The target was a response regulatory domain-containing protein from the Parcubacteria group.

Target sequence: MSQKKILIIEDSADLADSLEDMLIFKGYHAIKASTGIAGLKIAPQEKPDLILLDLKLPDIDGYEVLRKLRMDDWGRTARVLVLTASDTTDVVPTDLDLPTEDILHKSHWGIENLAARIEGELLTKDKLK

The design began as a 66-residue minibinder: SEEIKKELREMLEVLEVFKKELDEMEEEVEEEGGEGAEEEMEIVNALYKIYYYYRMKVLWQLFLLQ

The two are predicted to dock like this:
């Protein structure tokens, strides 16, 4: 079976590099995009098994990234976990099908707990539907 | 807090020196080839995992302290 591939859409170098190192340590293939637009170009090309999407990006709002991703045929069902700085996410756009359990508040997670959440998501990829 | 950040950055510097040593070891093992190379490469790969594990932790802490 081929190695699981995860796309990280995150502009903070320290956070993106930490996530990448964690994924490499767990045996995953990690791809980084430092802007929302770069992430939207990479995602349909690489077809990652999971996308980690930060809401705070330098070019476009992370919710807009998700909205545009869902316009793509592959992206319509792509697995996405949203990362957020905390209580700035109490308003989730209603046009996105984004369960609250897929919105991860960075301040509530240690890197090992986050790794476990990601691993669990990858093991349940056939539960969509 | 500034003292902790300085210590974490110093740890990153040590880790990057370690990474360069690993890169050299990997290149040497690949050039030698032969029957023992697989066992040597397993050791090198285990050391890379140690590097990624600790760098992940240091960077996460720096992120939290920003």
């Amino acid at each position: 079976m081929s190695q699981k591939k995860i796309l990280i859409i995150e502009d903070s170098a320290d956070l993106a590099d930490s996530l990448e190192d964690m994924l490499i340590f767990k045996g995953y293939h990690a791809i980084k995009a430092s802007t929302g637009i770069a992430g939207l170009k990479i995602a349909p090309q690489e077809k990652p098994d999971l996308i980690l999407l930060d809401l705070k990006l330098p070019d476009i709002d992370g919710y807009e990234v998700l909205r545009k991703l869902r316009m793509d045929d592959w992206g319509r069902t792509a697995r996405v976990l949203v990362l957020t700085a905390s209580d700035t996410t109490d308003v989730v756009p209603t046009d996105l099908d984004l369960p609250t359990e897929d919105i991860l508040h960075k301040s509530h997670w240690g890197i090992e707990n986050l790794a476990a959440r990601i691993e669990g998501e990858l093991l349940t990829k056939d539960k969509l539907k | 807090s500034e003292e902790i950040k300085k210590e974490l950055r110093e740890m990153l510097e040590v880790l990057e020196v370690f990474k360069k040593e690993l890169d050299e070891m990997e290149e040497e093992v690949e050039e030698e080839g032969g029957e023992g190379a697989e066992e040597e490469m397993e050791i090198v790969n285990a050391l890379y995992k140690i590097y990624y594990y600790y760098r992940m932790k240091v960077l996460w802490q720096l992120f939290l302290l920003q």

The site on the target was mostly helical. It comprised an acidic stretch (D14, D17, E20 and D21), the hydrophobic L15, M22, I24, F25, I111 and L114, and nearby S12, S18, K106, W109, G110 and E112. The binder faced it with its second helix.

All structures and binding effects here were computed, not measured, and may be mistaken. Each variant was compared with the parent sequence, meaning the best design up to that point. Replacements always refer to the binder.

## Variant 1: L59Y

With L59Y, the binder's engagement with the target was predicted to be impaired. Leucine had rested against target D14, D17 and S18, whereas the tyrosine variant could not be placed reliably. A bulky ring may have fitted this polar patch poorly.

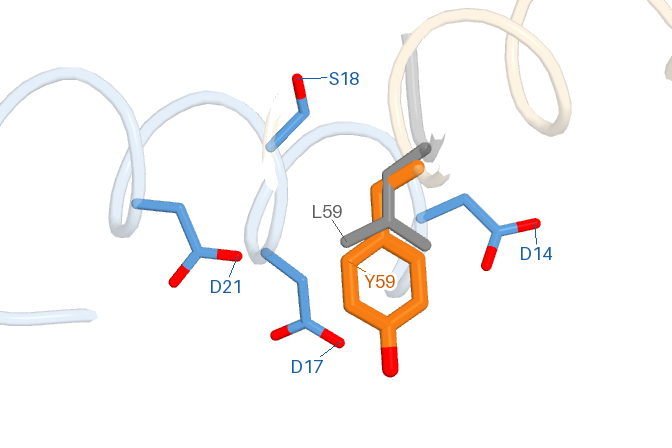
L59Y is shown near target D14, D17, S18 and D21, with the old side chain gray, the new one orange and target residues blue. Dashes in these pictures mark polar contacts in a single prediction; the discussion ignores those that don't recur across predictions.

## Variant 2: K57R

K57R made for an essentially unchanged binder in the predictions. Arginine kept lysine's salt bridge to target E112, and binder M56 added packing against target S18. The two positive side chains seemed interchangeable here, and lysine stayed.

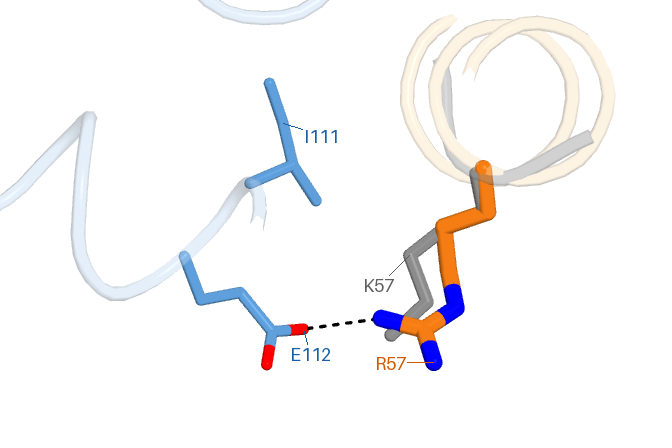
K57R is shown beside target I111 and E112.

## Variant 3: Y53T

For Y53T, predicted affinity fell far below that of the parent sequence. Tyrosine had packed against target F25 and hydrogen-bonded to E112; with threonine, no dependable binding arrangement emerged. Threonine was probably too short to serve both partners.

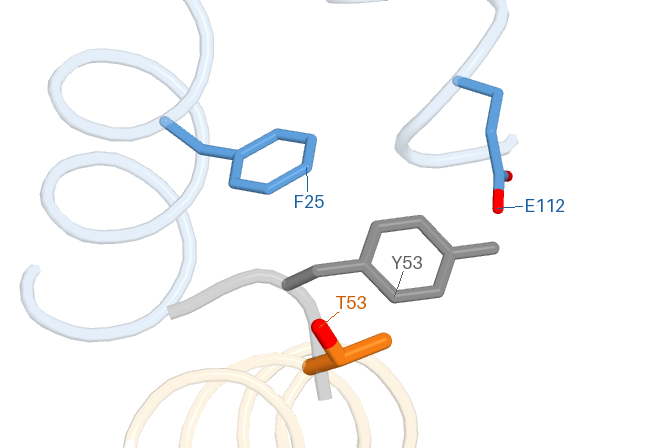
Y53T is shown with target F25 and E112.

## Variant 4: K57H

Once the binder took on K57H, its modelled engagement was enhanced. Histidine traded the salt bridge with target E112 for a hydrogen bond and packed against I111 and E112. Binder Q66 also gained a hydrogen bond to target D14. A compact polar ring may have fitted more snugly than flexible lysine or arginine. K57H entered the parent sequence.

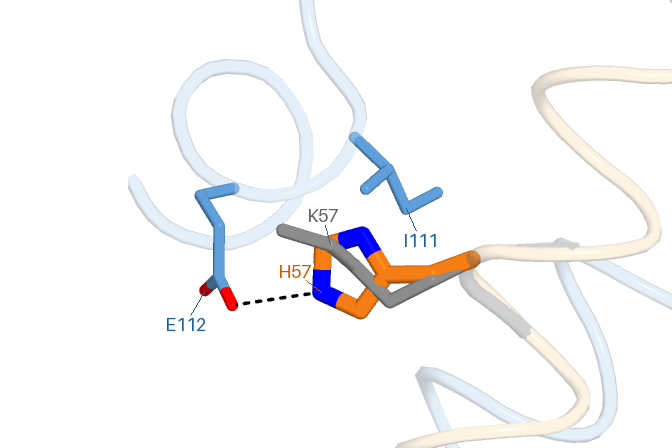
K57H is shown next to target I111 and E112.

## Variant 5: E27A

E27A left the binder about as good as before, by prediction. Neither glutamate nor alanine at this first-helix position made lasting contact with the target, and the parent sequence was kept.

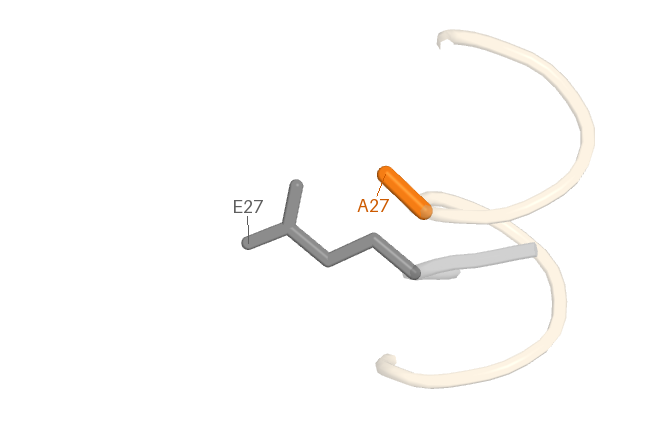
E27A is shown, with no target residue near enough to draw.

## Variant 6: L59Y, L62M and F63M

With L59Y, L62M and F63M together, computed affinity was greatly diminished. In the parent sequence, L59 lay against target D14, D17 and S18, L62 grazed D14, and F63 packed against L15 and K106. The variant had no reliable pose. L59Y had already been unfavorable alone, but the methionines' share could not be separated.

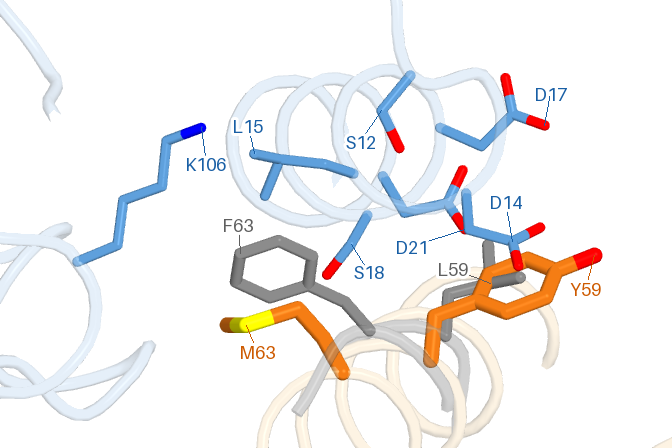
L59Y and F63M are shown among target S12, D14, L15, D17, S18, D21 and K106.

## Variant 7: L59K

L59K was expected to strengthen the binder's engagement with the target. Lysine preserved leucine's packing against target D14, D17 and S18 and added salt bridges to both aspartates. Elsewhere, binder R55 gained packing on D17 and binder F63 on D14, while binder H57 lost its contact with I111.

Lysine's slender hydrocarbon stem can pack while its charged tip pairs with carboxylates, which plausibly explained its advantage over leucine and tyrosine. L59K was carried forward.

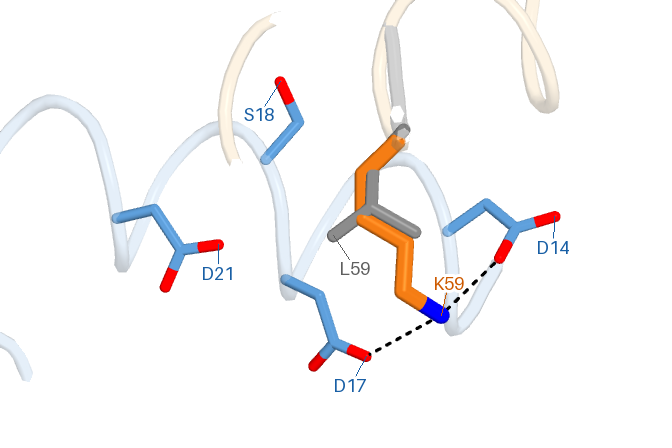
L59K is shown with target D14, D17, S18 and D21.

## Variant 8: Y48L

Against the target, Y48L gave a binder predicted to be much the same. Although position 48 lay on the binding helix, neither side chain touched the target consistently. Tyrosine was retained.

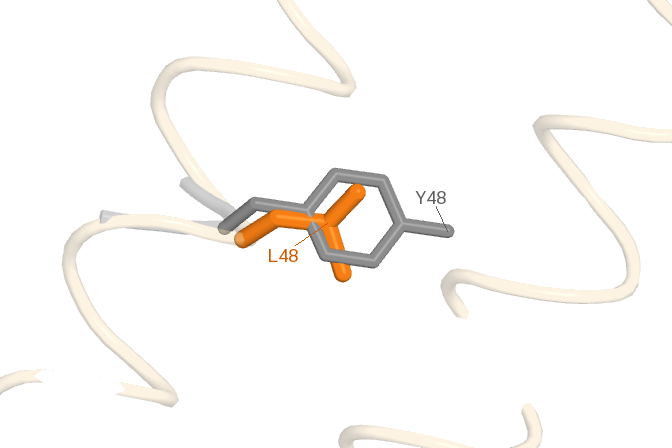
Y48L is shown, with no target residue within drawing distance.

## Variant 9: R55E

Under R55E, modelled affinity dropped steeply. Arginine had packed against target D17 and D21 and formed salt bridges with both. The glutamate variant found no convincing pose, most likely because the charge reversal turned attraction into repulsion.

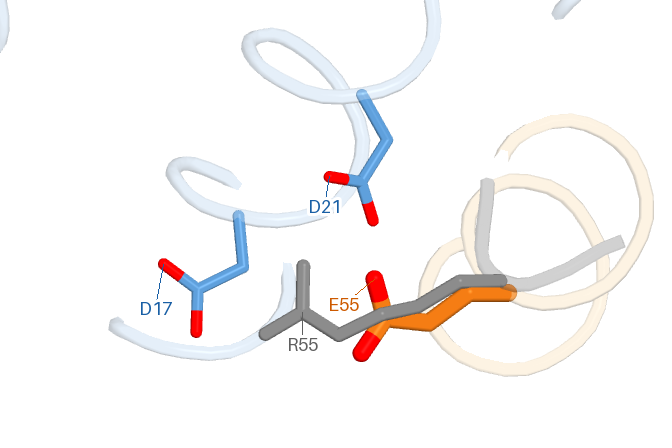
R55E is shown beside target D17 and D21.

## Variant 10: Y52M, Y53E and K59F

When the binder took on Y52M, Y53E and K59F, its predicted engagement was severely impaired. Y52 had covered target D21 and I24, Y53 had leaned on F25, and K59 had paired with D14 and D17. No trustworthy complex emerged. Losing both tyrosine rings and a positive charge could each have contributed, so no single replacement could be blamed.

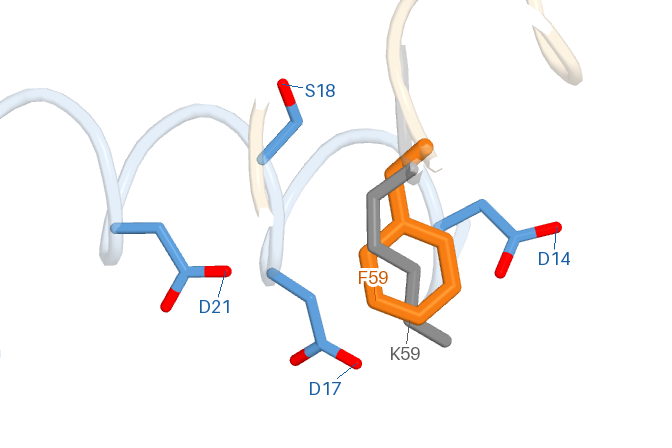
K59F is shown near target D14, D17, S18 and D21, with the variant laid onto the earlier design's pose.

## Variant 11: E24A

E24A made for an equivalent binder in the calculations. This first-helix position had no persistent target contact before or after, and the replacement was not kept.

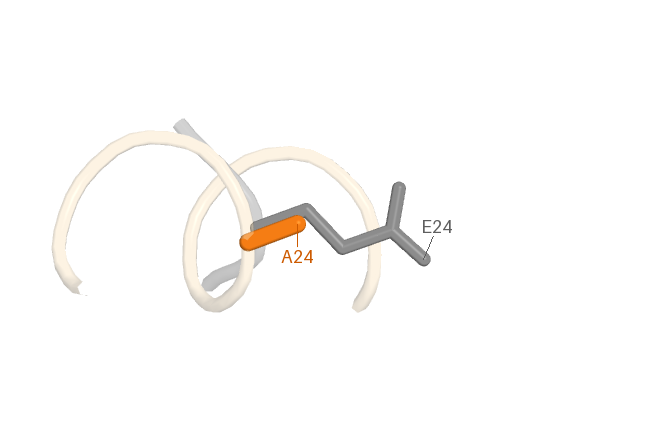
E24A is shown, with no target residue close enough to appear.

## Variant 12: Y52A

With Y52A, expected affinity was far lower than for the parent sequence. Alanine still touched target D21 but no longer reached I24. Binder H57 also lost its hydrogen bond to target E112, and binder F63 its packing on D14. These distant losses suggested that the large ring helped seat the whole helix.

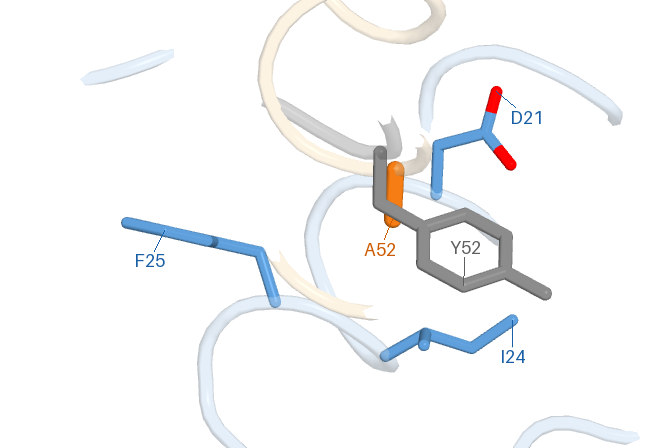
Y52A is shown with target D21, I24 and F25.

## Variant 13: K49E, R55Q and K59H

Combining K49E, R55Q and K59H was predicted to weaken engagement greatly. K49 had packed against target F25, while R55 and K59 had formed the salt bridges to D14, D17 and D21. The variant could not be positioned with confidence. Stripping positive charge from a helix facing an acidic surface was a likely cause, though the individual effects remained unresolved.

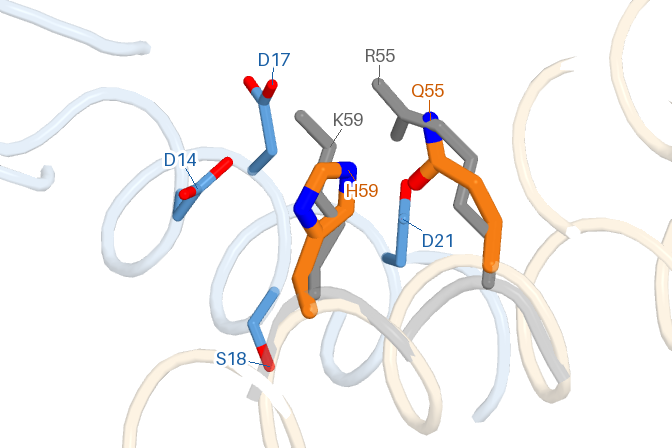
K59H and R55Q are shown near target D14, D17, S18 and D21, with the variant laid onto the earlier design's pose.

## Variant 14: M56Y

M56Y made for a worse binder, as modelled. Methionine had packed against target D21, M22 and I111, with a backbone hydrogen bond to S18. Tyrosine kept all this, added packing on S18, F25 and E112, and hydrogen-bonded to E112. Meanwhile, binder R55 lost packing on D17, and binder W60 exchanged packing on S18 for a backbone hydrogen bond.

The contacts did not readily explain the decline. The rigid ring may have crowded a space that flexible methionine filled comfortably.

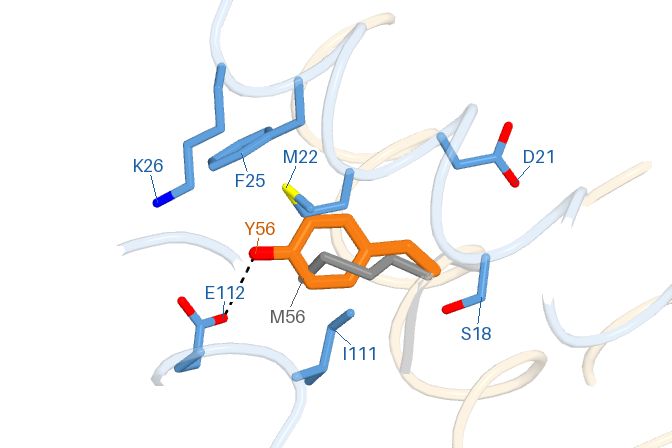
M56Y is shown among target S18, D21, M22, F25, K26, I111 and E112.

## Variant 15: R9N, E27A and Y54N

With R9N, E27A and Y54N, predicted affinity improved over the parent sequence. Positions 9 and 27 on the first helix and 54 on the second had no steady target contacts before or after, so the contacts offered no explanation. E27A alone had been neutral in an earlier parent sequence, and neither asparagine was tested separately. All three were carried forward.

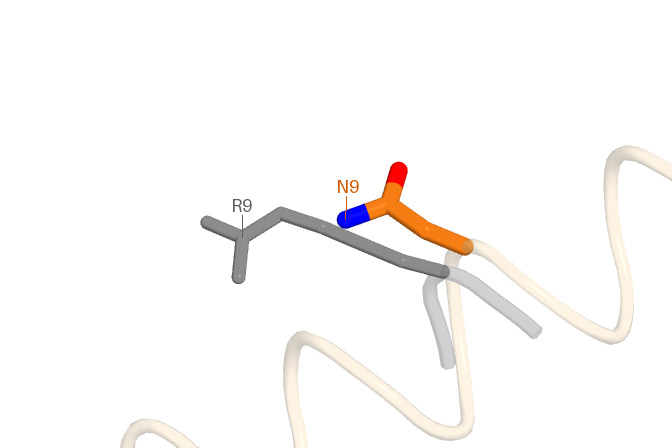
R9N is shown, with no target residue near enough to include.

## Variant 16: Y52N, K59L and L62R

Given Y52N, K59L and L62R, the binder was expected to engage the target less well. Asparagine hydrogen-bonded to target D21 and still packed on D21 and I24, but lost the contact that Y52 now made with F25. L59 kept its packing without lysine's salt bridges to D14 and D17. R62 replaced leucine's packing on D14 with a salt bridge, and binder F63 lost contact with D14. The new polar bonds apparently did not offset the losses, although no replacement was isolated here.

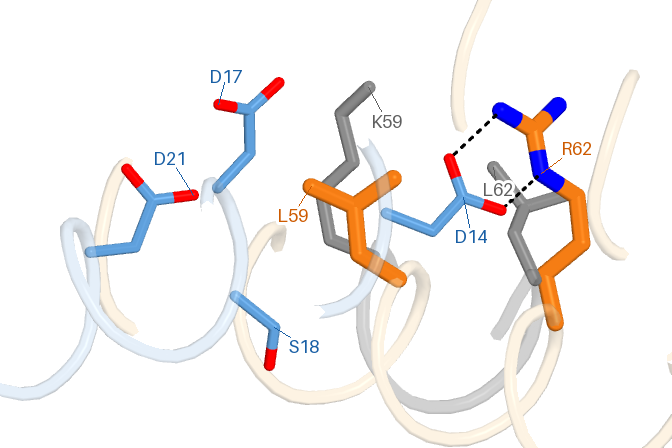
K59L and L62R are shown with target D14, D17, S18 and D21.

## Variant 17: Y48L

In the newer parent sequence, Y48L again made for a binder with about the same predicted affinity. Neither residue held a steady contact with the target, and tyrosine stayed.

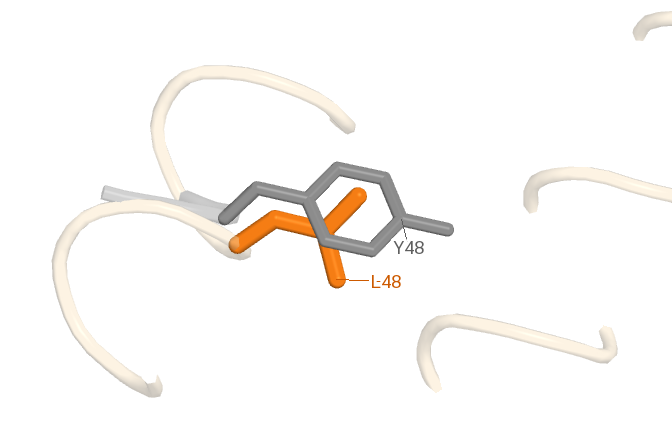
Y48L is shown, with no target residue close enough to draw.

## What the predictions favored

The best design was variant 15, carrying R9N, E27A, Y54N, K57H and L59K. It was predicted to bind far better than the starting design, with a confidently modelled interface.

Final sequence: SEEIKKELNEMLEVLEVFKKELDEMEAEVEEEGGEGAEEEMEIVNALYKIYYYNRMHVKWQLFLLQ

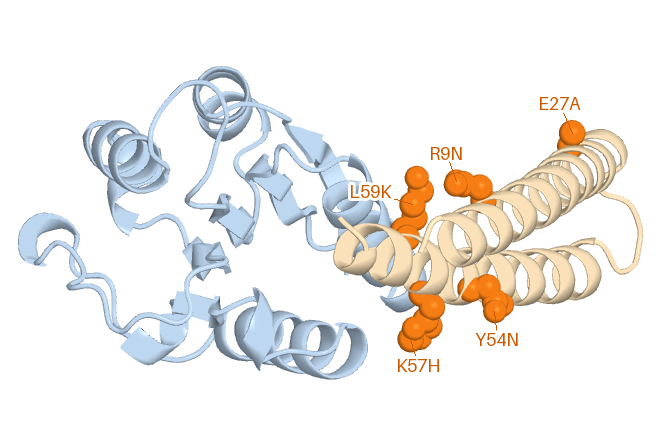
The final complex is shown with the target pale blue, the binder pale orange and side chains differing from the start as orange spheres.

The predictions favored a binding helix that met the target's acidic stretch with positive charge. In the final design, binder K59 paired with target D14 and D17, and binder R55 with D21. Beside them, the predictions favored large aromatic residues: binder Y52 over target D21, I24 and F25, and binder Y53 between F25 and E112. Flexible methionine was preferred at binder position 56, against target M22 and I111, and histidine at 57, hydrogen-bonded to E112.

Binder W60 packed against target L15, G110, I111 and L114, and binder F63 against D14, L15 and K106. Binder K49 on target F25, with binder L62 and Q66 at target D14, completed the interface. None of these was replaced alone, so their ideal side chains remained open.

The predictions argued against negative charge at binder position 55, tyrosine at 56 or 59, and small side chains at 52 or 53.